The target is a single-stranded nucleic acid binding R3H domain protein from the Parcubacteria group. Its site comprised one face of a helix, partly hydrophobic and partly charged, together with nearby loops. The binder was a nanobody, and residues are numbered sequentially along each chain.

Target sequence: MGKLDEVKNIVNEFWKRAGILDFEIKAVEAATDGSLNIGIFIRDASLYIGEEGRNIKDFETILRLVIKKQIGDVFTVHLDINNYREFKNEALRELAKKAARRARFYKQPVALEAMSAYERRIIHTELAVHPDIKTESTGEGNNRRVVVKYIS

Starting nanobody: QVQLVESGGGVVQTGDSLMLSCTVSGHTSSVLRMGWFRQTPRKQREFVAAIRASDGRTIYGNSVKGRFTVSRDNAKNMVYLRMNSLKPEDTAVYFCAVIAVDVSPGGALGLKVYWGQGTQVTVSS

Here is the predicted structure of the unmutated complex.
């Protein structure tokens, strides 16, 4: 409660200092891993998305550092600007379905490439409704990935 | 492995309509989503619209919702952006984008984003 309100204030001041005055912020703590999901609607968002979402990642890194400096805790921050993350999130859901179909057809595990914890959660959530599919994250740090398995 | 070619840009007047096209070729069966972004010289790329390959579900950026329509022709491997009620602030280079499945040499599945070269749209007042 107080921590999330403090984060919203930090994000508000961050964008105000960047000269962005017309925006909406939604910030929620993810129940599974405590990460902060920060959604921002900005009418002029092209500055912040960048090629392949690279600028969004840079802003996530900066926000994480600013939050750490002011609150003293380290958080994983997931930033979405004007639905760019949703563009990628739907592709992740489709990838999950394709991996599950491949695992069913070949009766073999299907590994996905290394992904962020946020992206892996999308895979796990998408496939959780299928009793014949098991997903698990393996590996460490930047090499952590989801493996999709068929349970016969 | 996926190639994108945009067309349909040009100079129009405020209030006009314009349709952009994007031809998608190569390993088109790997495509999961297709979309449009735009960019001015002083700004980063802005999301405009996207369409999901599997069922055609669409999503739009808030600045264009209600004015722009994304659609596709699966037989021709084309994605379109119809832009109505154009405003000077719609002036930008428009890029077609595709997210597709990428398979590493070890067999792991991932995602790769492909970008077209862009097509200029200029809206005069």
């Amino acid at each position: 409660m107080g921590k999330l309100d403090e984060v919203k204030n930090i994000v508000n001041e961050f964008w105000k200092r960047a000269g962005i005055l017309d925006f909406e912020i939604k910030a929620v703590e993810a129940a599974t891993d405590g990460s902060l999901n920060i959604g921002i609607f900005i009418r002029d968002a092209s500055l912040y998305i960048g090629e392949e979402g690279r600028n969004i990642k840079d802003f996530e890194t900066i926000l994480r550092l600013v939050i750490k400096k002011q609150i003293g805790d380290v958080f994983t921050v997931h930033l979405d600007i004007n639905n760019y993350r949703e563009f990628k999130n739907e592709a992740l859901r489709e990838l999950a379905k394709k991996a599950a179909r491949r695992a069913r057809f070949y009766k073999q595990p299907v590994a996905l490439e290394a992904m962020s914890a946020y992206e892996r959660r999308i895979i796990h959530t998408e496939l959780a409704v299928h009793p014949d599919i098991k997903t698990e994250s393996t590996g460490e740090g930047n090499n952590r990935r989801v493996v999709v398995k068929y349970i016969s | 492995q996926v190639q994108l070619v945009e067309s349909g840009g040009g100079v129009v007047q405020t209030g006009d309509s314009l349709m952009l096209s994007c031809t998608v070729s190569g390993h088109t069966s790997s495509v999961l989503r297709m979309g449009w972004f735009r960019q001015t010289p002083r700004k980063q790329r802005e999301f405009v619209a996207a369409i999901r390959a599997s069922d055609g579900r669409t999503i739009y950026g808030n600045s264009v919702k209600g004015r722009f329509t994304v659609s596709r022709d699966n037989a021709k491997n084309m994605v379109y952006l119809r832009m109505n009620s154009l405003k000077p602030e719609d002036t930008a280079v428009y890029f077609c984008a595709v997210i597709a499945v990428d398979v590493s040499p070890g067999g792991a599945l991932g995602l790769k984003v492909y970008w077209g070269q862009g097509t200029q749209v200029t809206v005069s007042s």

All structures and binding effects described here were predicted by a model, and none was measured in an experiment.

At the start, the nanobody's framework residues Phe37 and Phe47 lay against target Phe87, while CDR1 and CDR2 met the helix around target Glu90 and Glu94. CDR3 covered target Leu95 and ran alongside the target loop from Val110 to Glu113. Each mutant was compared with the parent sequence, the best design so far, and its substitutions were kept only if it ranked better.

## Mutant 1: position 110

Serine in place of Gly110, in CDR3, was predicted to bind far worse. Glycine had only grazed target Leu95 and Glu113, whereas serine rested against that glutamate and hydrogen-bonded to it. Binder Arg33 and Ile59, however, lost their contacts with target Glu86. The loop may have needed glycine's small size or backbone freedom.

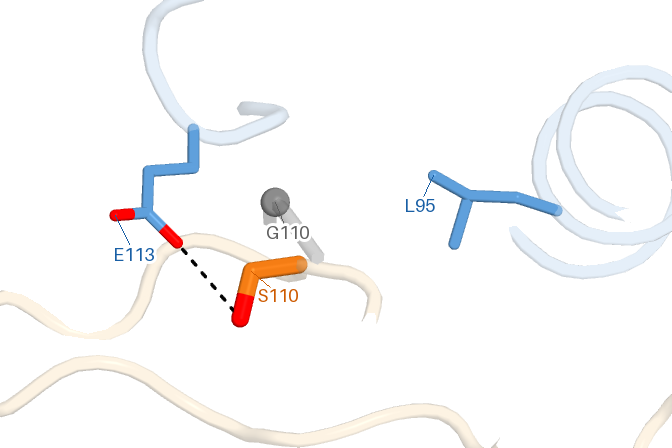
Serine (new, orange) in place of Gly110 (old, gray), with target Leu95 and Glu113 in blue. The close-ups each come from a single predicted structure, whose polar contacts are dashed; the discussion ignores those that don't recur across predictions.

## Mutant 2: positions 33 and 110

Alanine in place of Arg33 in CDR1, with asparagine in place of Gly110, ranked far worse. Alanine still touched target Phe87 but gave up arginine's contact with target Glu90 and its hydrogen bonds to the target backbone at Glu86 and Phe87. Asparagine leaned on target Glu113. Either substitution could have been responsible.

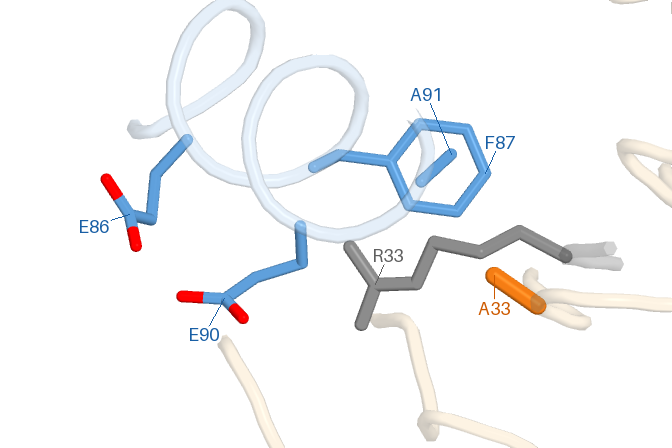
Alanine in place of Arg33, with target Glu86, Phe87, Glu90 and Ala91.

## Mutant 3: positions 32 and 110

With phenylalanine in place of Leu32 and leucine in place of Gly110, predicted binding was greatly reduced. In the parent sequence, Leu32 of CDR1 had fitted against target Ala91, Glu94 and Leu95. The mutant could not be placed reliably on the target, leaving no new contacts to interpret.

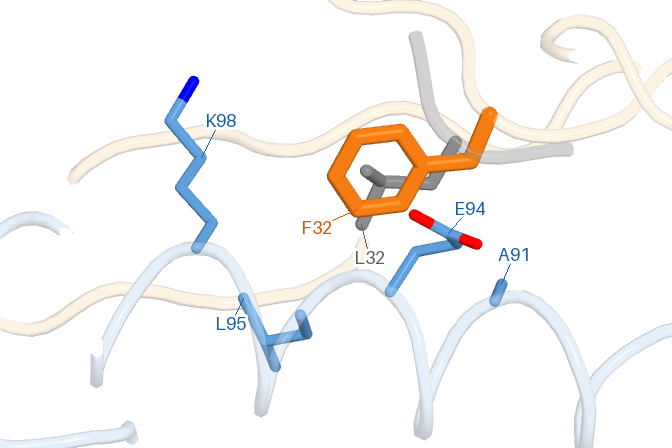
Phenylalanine in place of Leu32, with target Ala91, Glu94, Leu95 and Lys98.

## Mutant 4: positions 33 and 99

Valine in place of Arg33 and aspartate in place of Ile99 were together expected to hurt. Of arginine's contacts, valine kept only the packing against target Phe87. Ile99 of CDR3 had covered target Phe87, Lys88 and Ala91, but aspartate merely brushed the lysine, and the nanobody shifted. A carboxylate probably suited this largely nonpolar patch poorly, though its effect was not isolated.

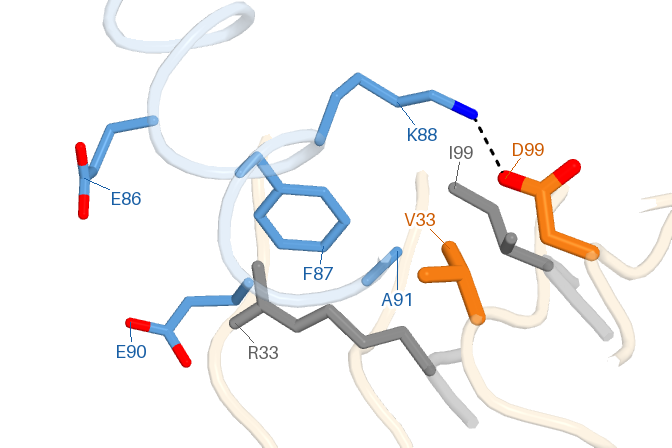
Valine and aspartate in place of Arg33 and Ile99, with target Phe87, Lys88 and Ala91.

## Mutant 5: position 108

Glycine in place of Ala108, in CDR3, ranked worse. Alanine had nestled against target Ala111, Leu112 and Glu113, which glycine hardly reached. New hydrogen bonds formed nearby, but apparently did not make up for the missing methyl group.

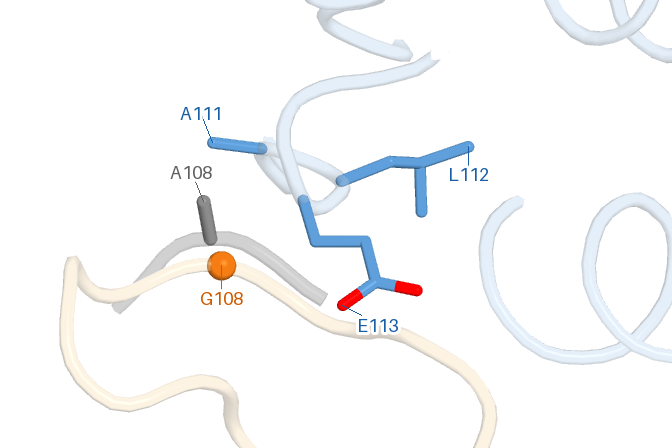
Glycine in place of Ala108, with target Ala111, Leu112 and Glu113.

## Mutant 6: position 101

Histidine in place of Val101, in CDR3, was predicted to bind worse. Valine had touched both target Leu95 and Lys98, while histidine kept only the lysine, and binder Ile59 parted from target Glu86. The polar ring may have been a poorer neighbour for this hydrophobic part of the helix.

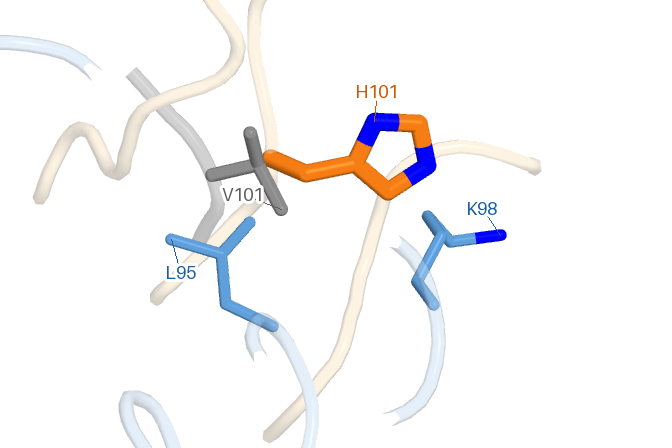
Histidine in place of Val101, with target Leu95 and Lys98.

## Mutant 7: position 104

Aspartate in place of Ser104, in CDR3, reduced predicted binding. Serine had lightly touched target Glu113. Aspartate made no lasting contact, and binder Ala108 also lost that glutamate. Repulsion between the two acidic side chains was a plausible cause.

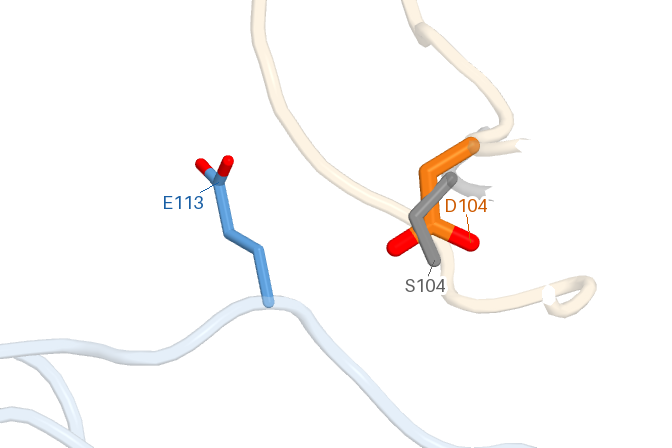
Aspartate in place of Ser104, with target Glu113.

## Mutant 8: position 109

Phenylalanine in place of Leu109, in CDR3, ranked far worse. Leucine had sat among target Leu95, Ala99, Val110 and Leu112, its backbone hydrogen-bonded to those of target Ala111 and Glu113. Phenylalanine preserved the bonds but exchanged target Ala99 for Arg102, and binder Ala108 lost target Leu112. The ring probably fitted less well between helix and loop.

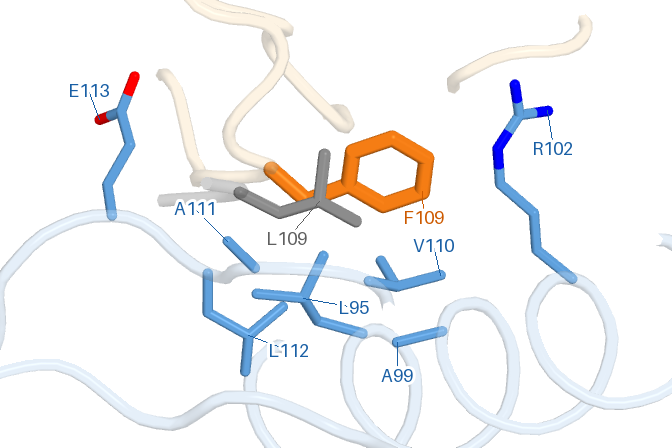
Phenylalanine in place of Leu109, with target Leu95, Ala99, Arg102, Val110 and Leu112.

## Mutant 9: positions 57 and 110

Phenylalanine in place of Arg57, with isoleucine in place of Gly110, was expected to hurt severely. No dependable bound structure emerged. Arg57 of CDR2 had made no stable target contact, so suspicion fell on the loss of glycine, although the two effects could not be separated.

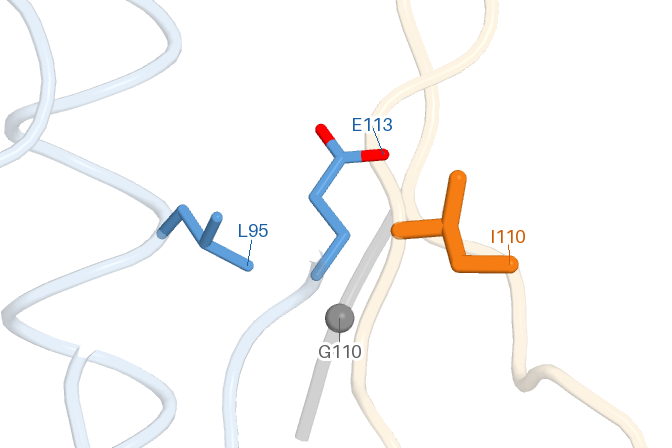
Isoleucine in place of Gly110, with target Leu95 and Glu113.

## Mutant 10: positions 102 and 113

With threonine in place of Asp102 and tryptophan in place of Val113, both in CDR3, predicted binding was improved. Aspartate had held a negative charge near target Glu113, which neutral threonine only skimmed. Valine had lacked a steady partner, whereas tryptophan reached target Phe87. Relieved repulsion, added aromatic packing or both may have helped, and binder Arg45 also gained a backbone hydrogen bond with target Asn82. This mutant became the parent sequence.

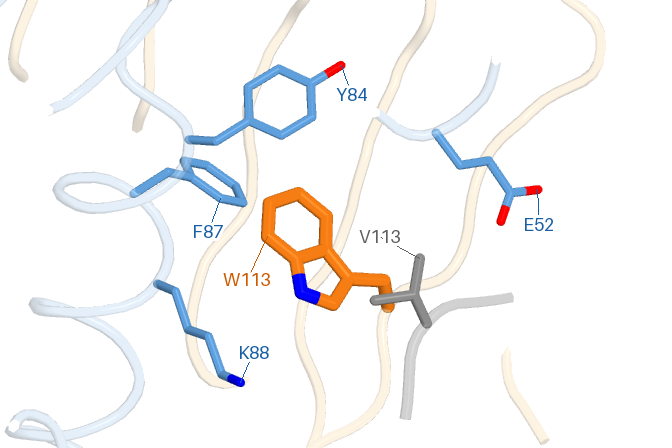
Tryptophan in place of Val113, with target Glu52, Tyr84, Phe87 and Lys88.

## Mutant 11: positions 33 and 52

Tryptophan in place of Arg33, with glycine in place of Arg52, ranked worse. Tryptophan lay across target Phe87, Glu90 and Ala91 without arginine's hydrogen bonds to the backbone. In CDR2, glycine gave up the salt bridges to target Glu90 and Glu94, and binder Ser54 lost its hydrogen bond to the latter. A new salt bridge from binder Arg57 to target Glu90 was apparently not enough.

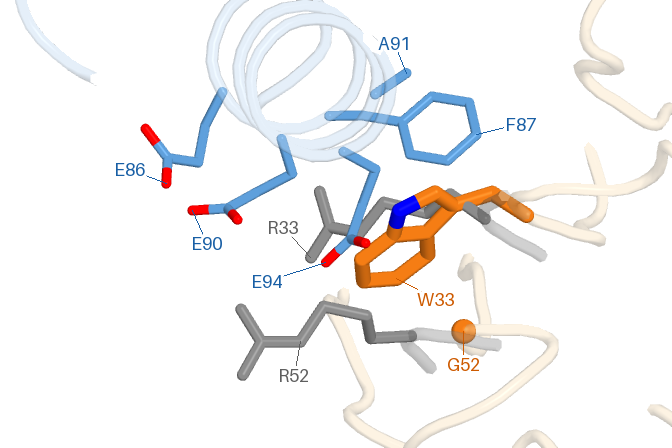
Tryptophan and glycine in place of Arg33 and Arg52, with target Phe87, Glu90, Ala91 and Glu94.

## Mutant 12: position 110

Serine in place of Gly110, now in the new parent sequence, was predicted to bind worse. Serine again turned a glancing contact with target Glu113 into a hydrogen bond, while binder Ala108 lost its contact there. This strengthened the inference that glycine itself mattered.

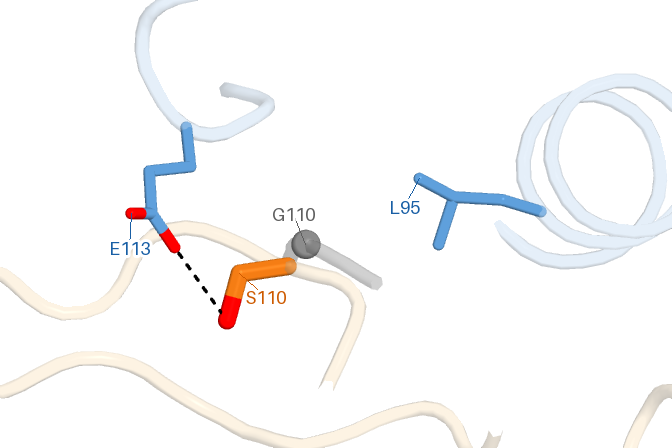
Serine in place of Gly110, with target Leu95 and Glu113.

## Mutant 13: position 109

Phenylalanine in place of Leu109 was also retried, and predicted binding was reduced. The backbone hydrogen bonds survived and the ring reached target Arg102, this time keeping target Ala99 but losing Leu112. In both backgrounds it had surrendered part of leucine's pocket, suggesting a mismatch of shape.

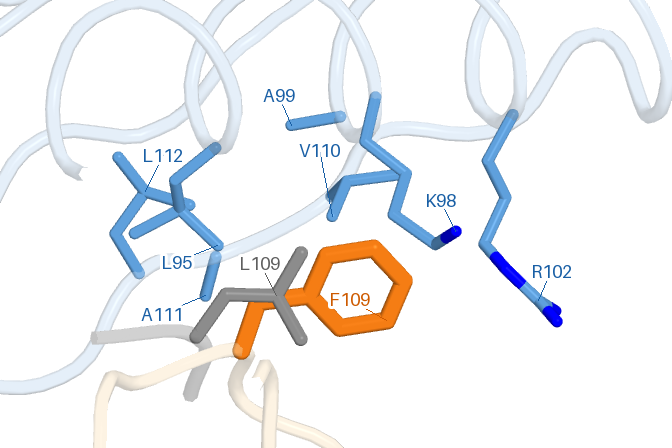
Phenylalanine in place of Leu109, with target Leu95, Ala99, Arg102 and Leu112.

## Mutant 14: position 52

Tyrosine in place of Arg52 ranked far worse. It touched target Glu90, but the salt bridges to target Glu90 and Glu94 were gone, as were hydrogen bonds from binder Arg33 to target Glu86 and binder Arg45 to target Asn82. A bulky neutral ring seemed ill suited to this acidic patch.

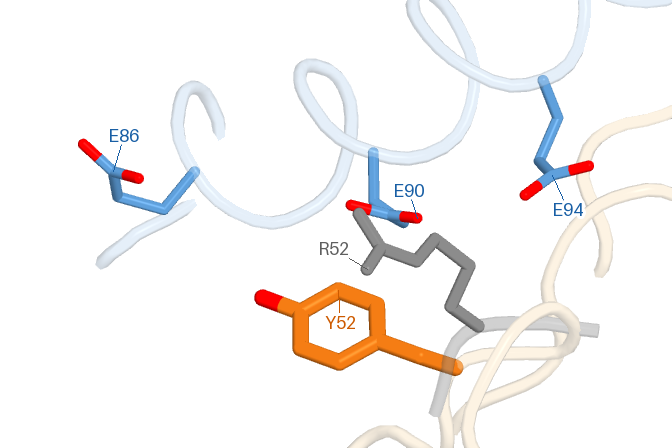
Tyrosine in place of Arg52, with target Glu86, Glu90 and Glu94.

## Mutant 15: position 52

Serine in place of Arg52 left predicted binding essentially unchanged. The same salt bridges and hydrogen bonds disappeared as with tyrosine, so their loss alone could not explain that result. Serine, however, hydrogen-bonded to target Glu94. That bond, with the removal of a positive charge near target Lys97, may have compensated.

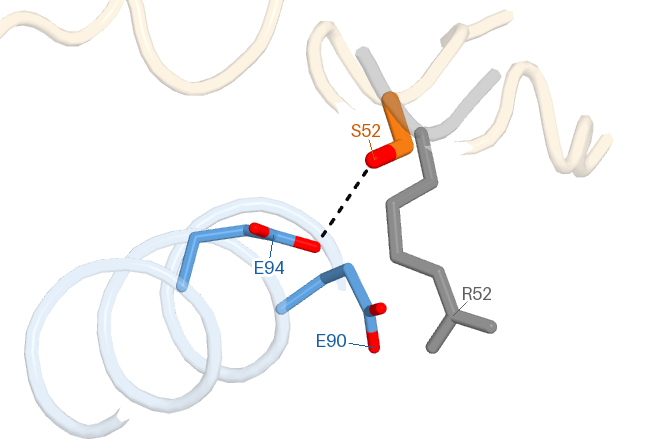
Serine in place of Arg52, with target Glu90 and Glu94.

## Mutant 16: position 101

Tyrosine in place of Val101 ranked about the same as the parent sequence. Like histidine, it kept target Lys98 and lost Leu95, so losing that leucine was not necessarily costly. Binder Gln44 and Leu109 gained contacts while Ala108 lost some, and these changes did not clearly explain why the two rings fared differently.

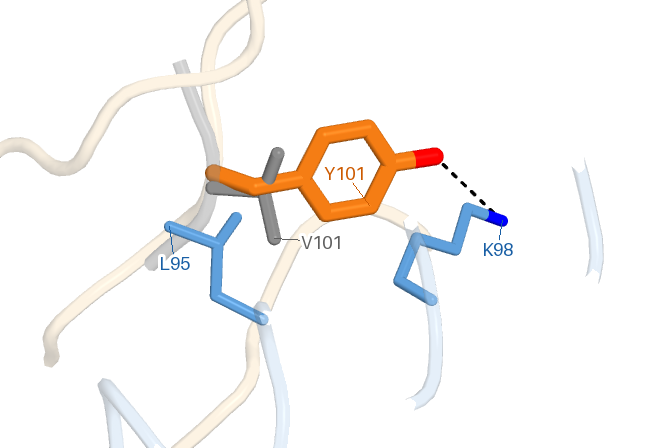
Tyrosine in place of Val101, with target Leu95 and Lys98.

## Mutant 17: positions 99 and 110

A mutant with arginine in place of Ile99 and tyrosine in place of Gly110 was predicted to bind far worse. Its position on the target was too uncertain to assign contacts. A positive charge where isoleucine had touched target Lys88 could have been unfavorable, as could a large ring replacing glycine.

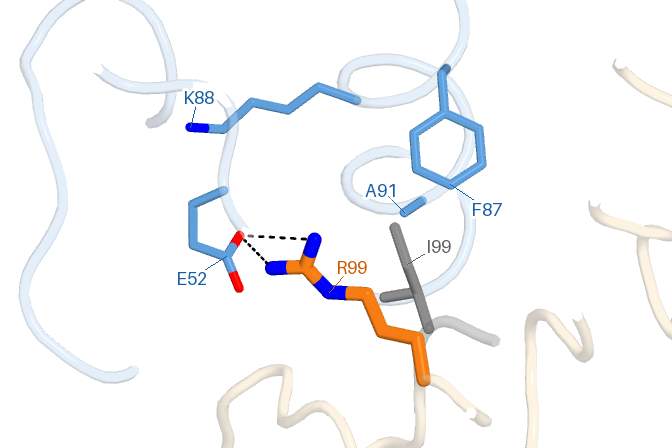
Arginine in place of Ile99, with target Glu52, Phe87, Lys88 and Ala91.

## Mutant 18: position 33

Isoleucine in place of Arg33 was expected to help. It dropped the hydrogen bonds to the target backbone, kept the packing against target Phe87 and Glu90, and added Ala91. In the framework, Arg45 lost its bond to target Asn82, but Lys43 gained a salt bridge to target Asp44 and Gln44 a backbone hydrogen bond to target Ser46. Hydrophobic fit and these distant gains probably outweighed the losses, and the substitution was kept.

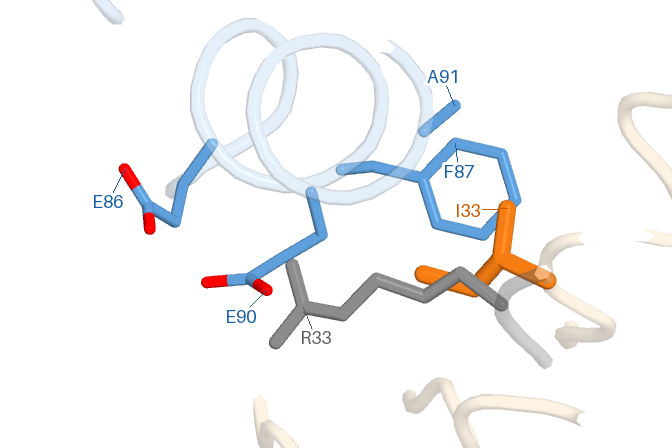
Isoleucine in place of Arg33, with target Glu86, Phe87, Glu90 and Ala91.

## The final design

Mutant 18 was the best design overall, carrying isoleucine in place of Arg33, threonine in place of Asp102 and tryptophan in place of Val113. It ranked far better than the starting nanobody, and its interface was predicted with confidence.

Final sequence: QVQLVESGGGVVQTGDSLMLSCTVSGHTSSVLIMGWFRQTPRKQREFVAAIRASDGRTIYGNSVKGRFTVSRDNAKNMVYLRMNSLKPEDTAVYFCAVIAVTVSPGGALGLKWYWGQGTQVTVSS

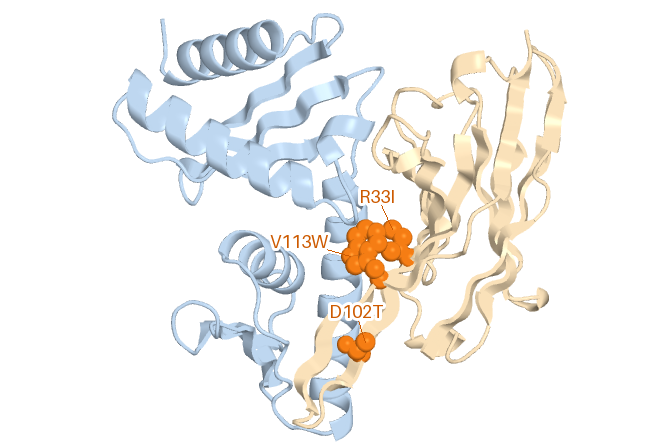
The final complex, with the target pale blue, the binder pale orange and the substituted side chains as orange spheres.

The predictions favored hydrophobic cover along the target helix. Binder Ile33, Phe37, Phe47, Ala50, Ile99 and Trp113 surrounded target Phe87, while binder Leu32, Val101, Leu109 and Leu111 covered target Leu95. Beside the target loop, they favored a CDR3 with alanine at 108, glycine at 110 and, between them, a leucine filling the pocket and pairing its backbone with the target's. At binder position 52, arginine or serine, each a polar partner for target Glu94, served about equally.

The predictions argued against replacing binder Gly110, since every mutant that did so ranked worse, and against glycine at binder position 108, phenylalanine at 109, tyrosine at 52 and histidine at 101. They also favored keeping acidic side chains away from target Glu113 and leaving binder position 99 uncharged, although the evidence at binder positions 99, 102 and 113 came only from paired substitutions.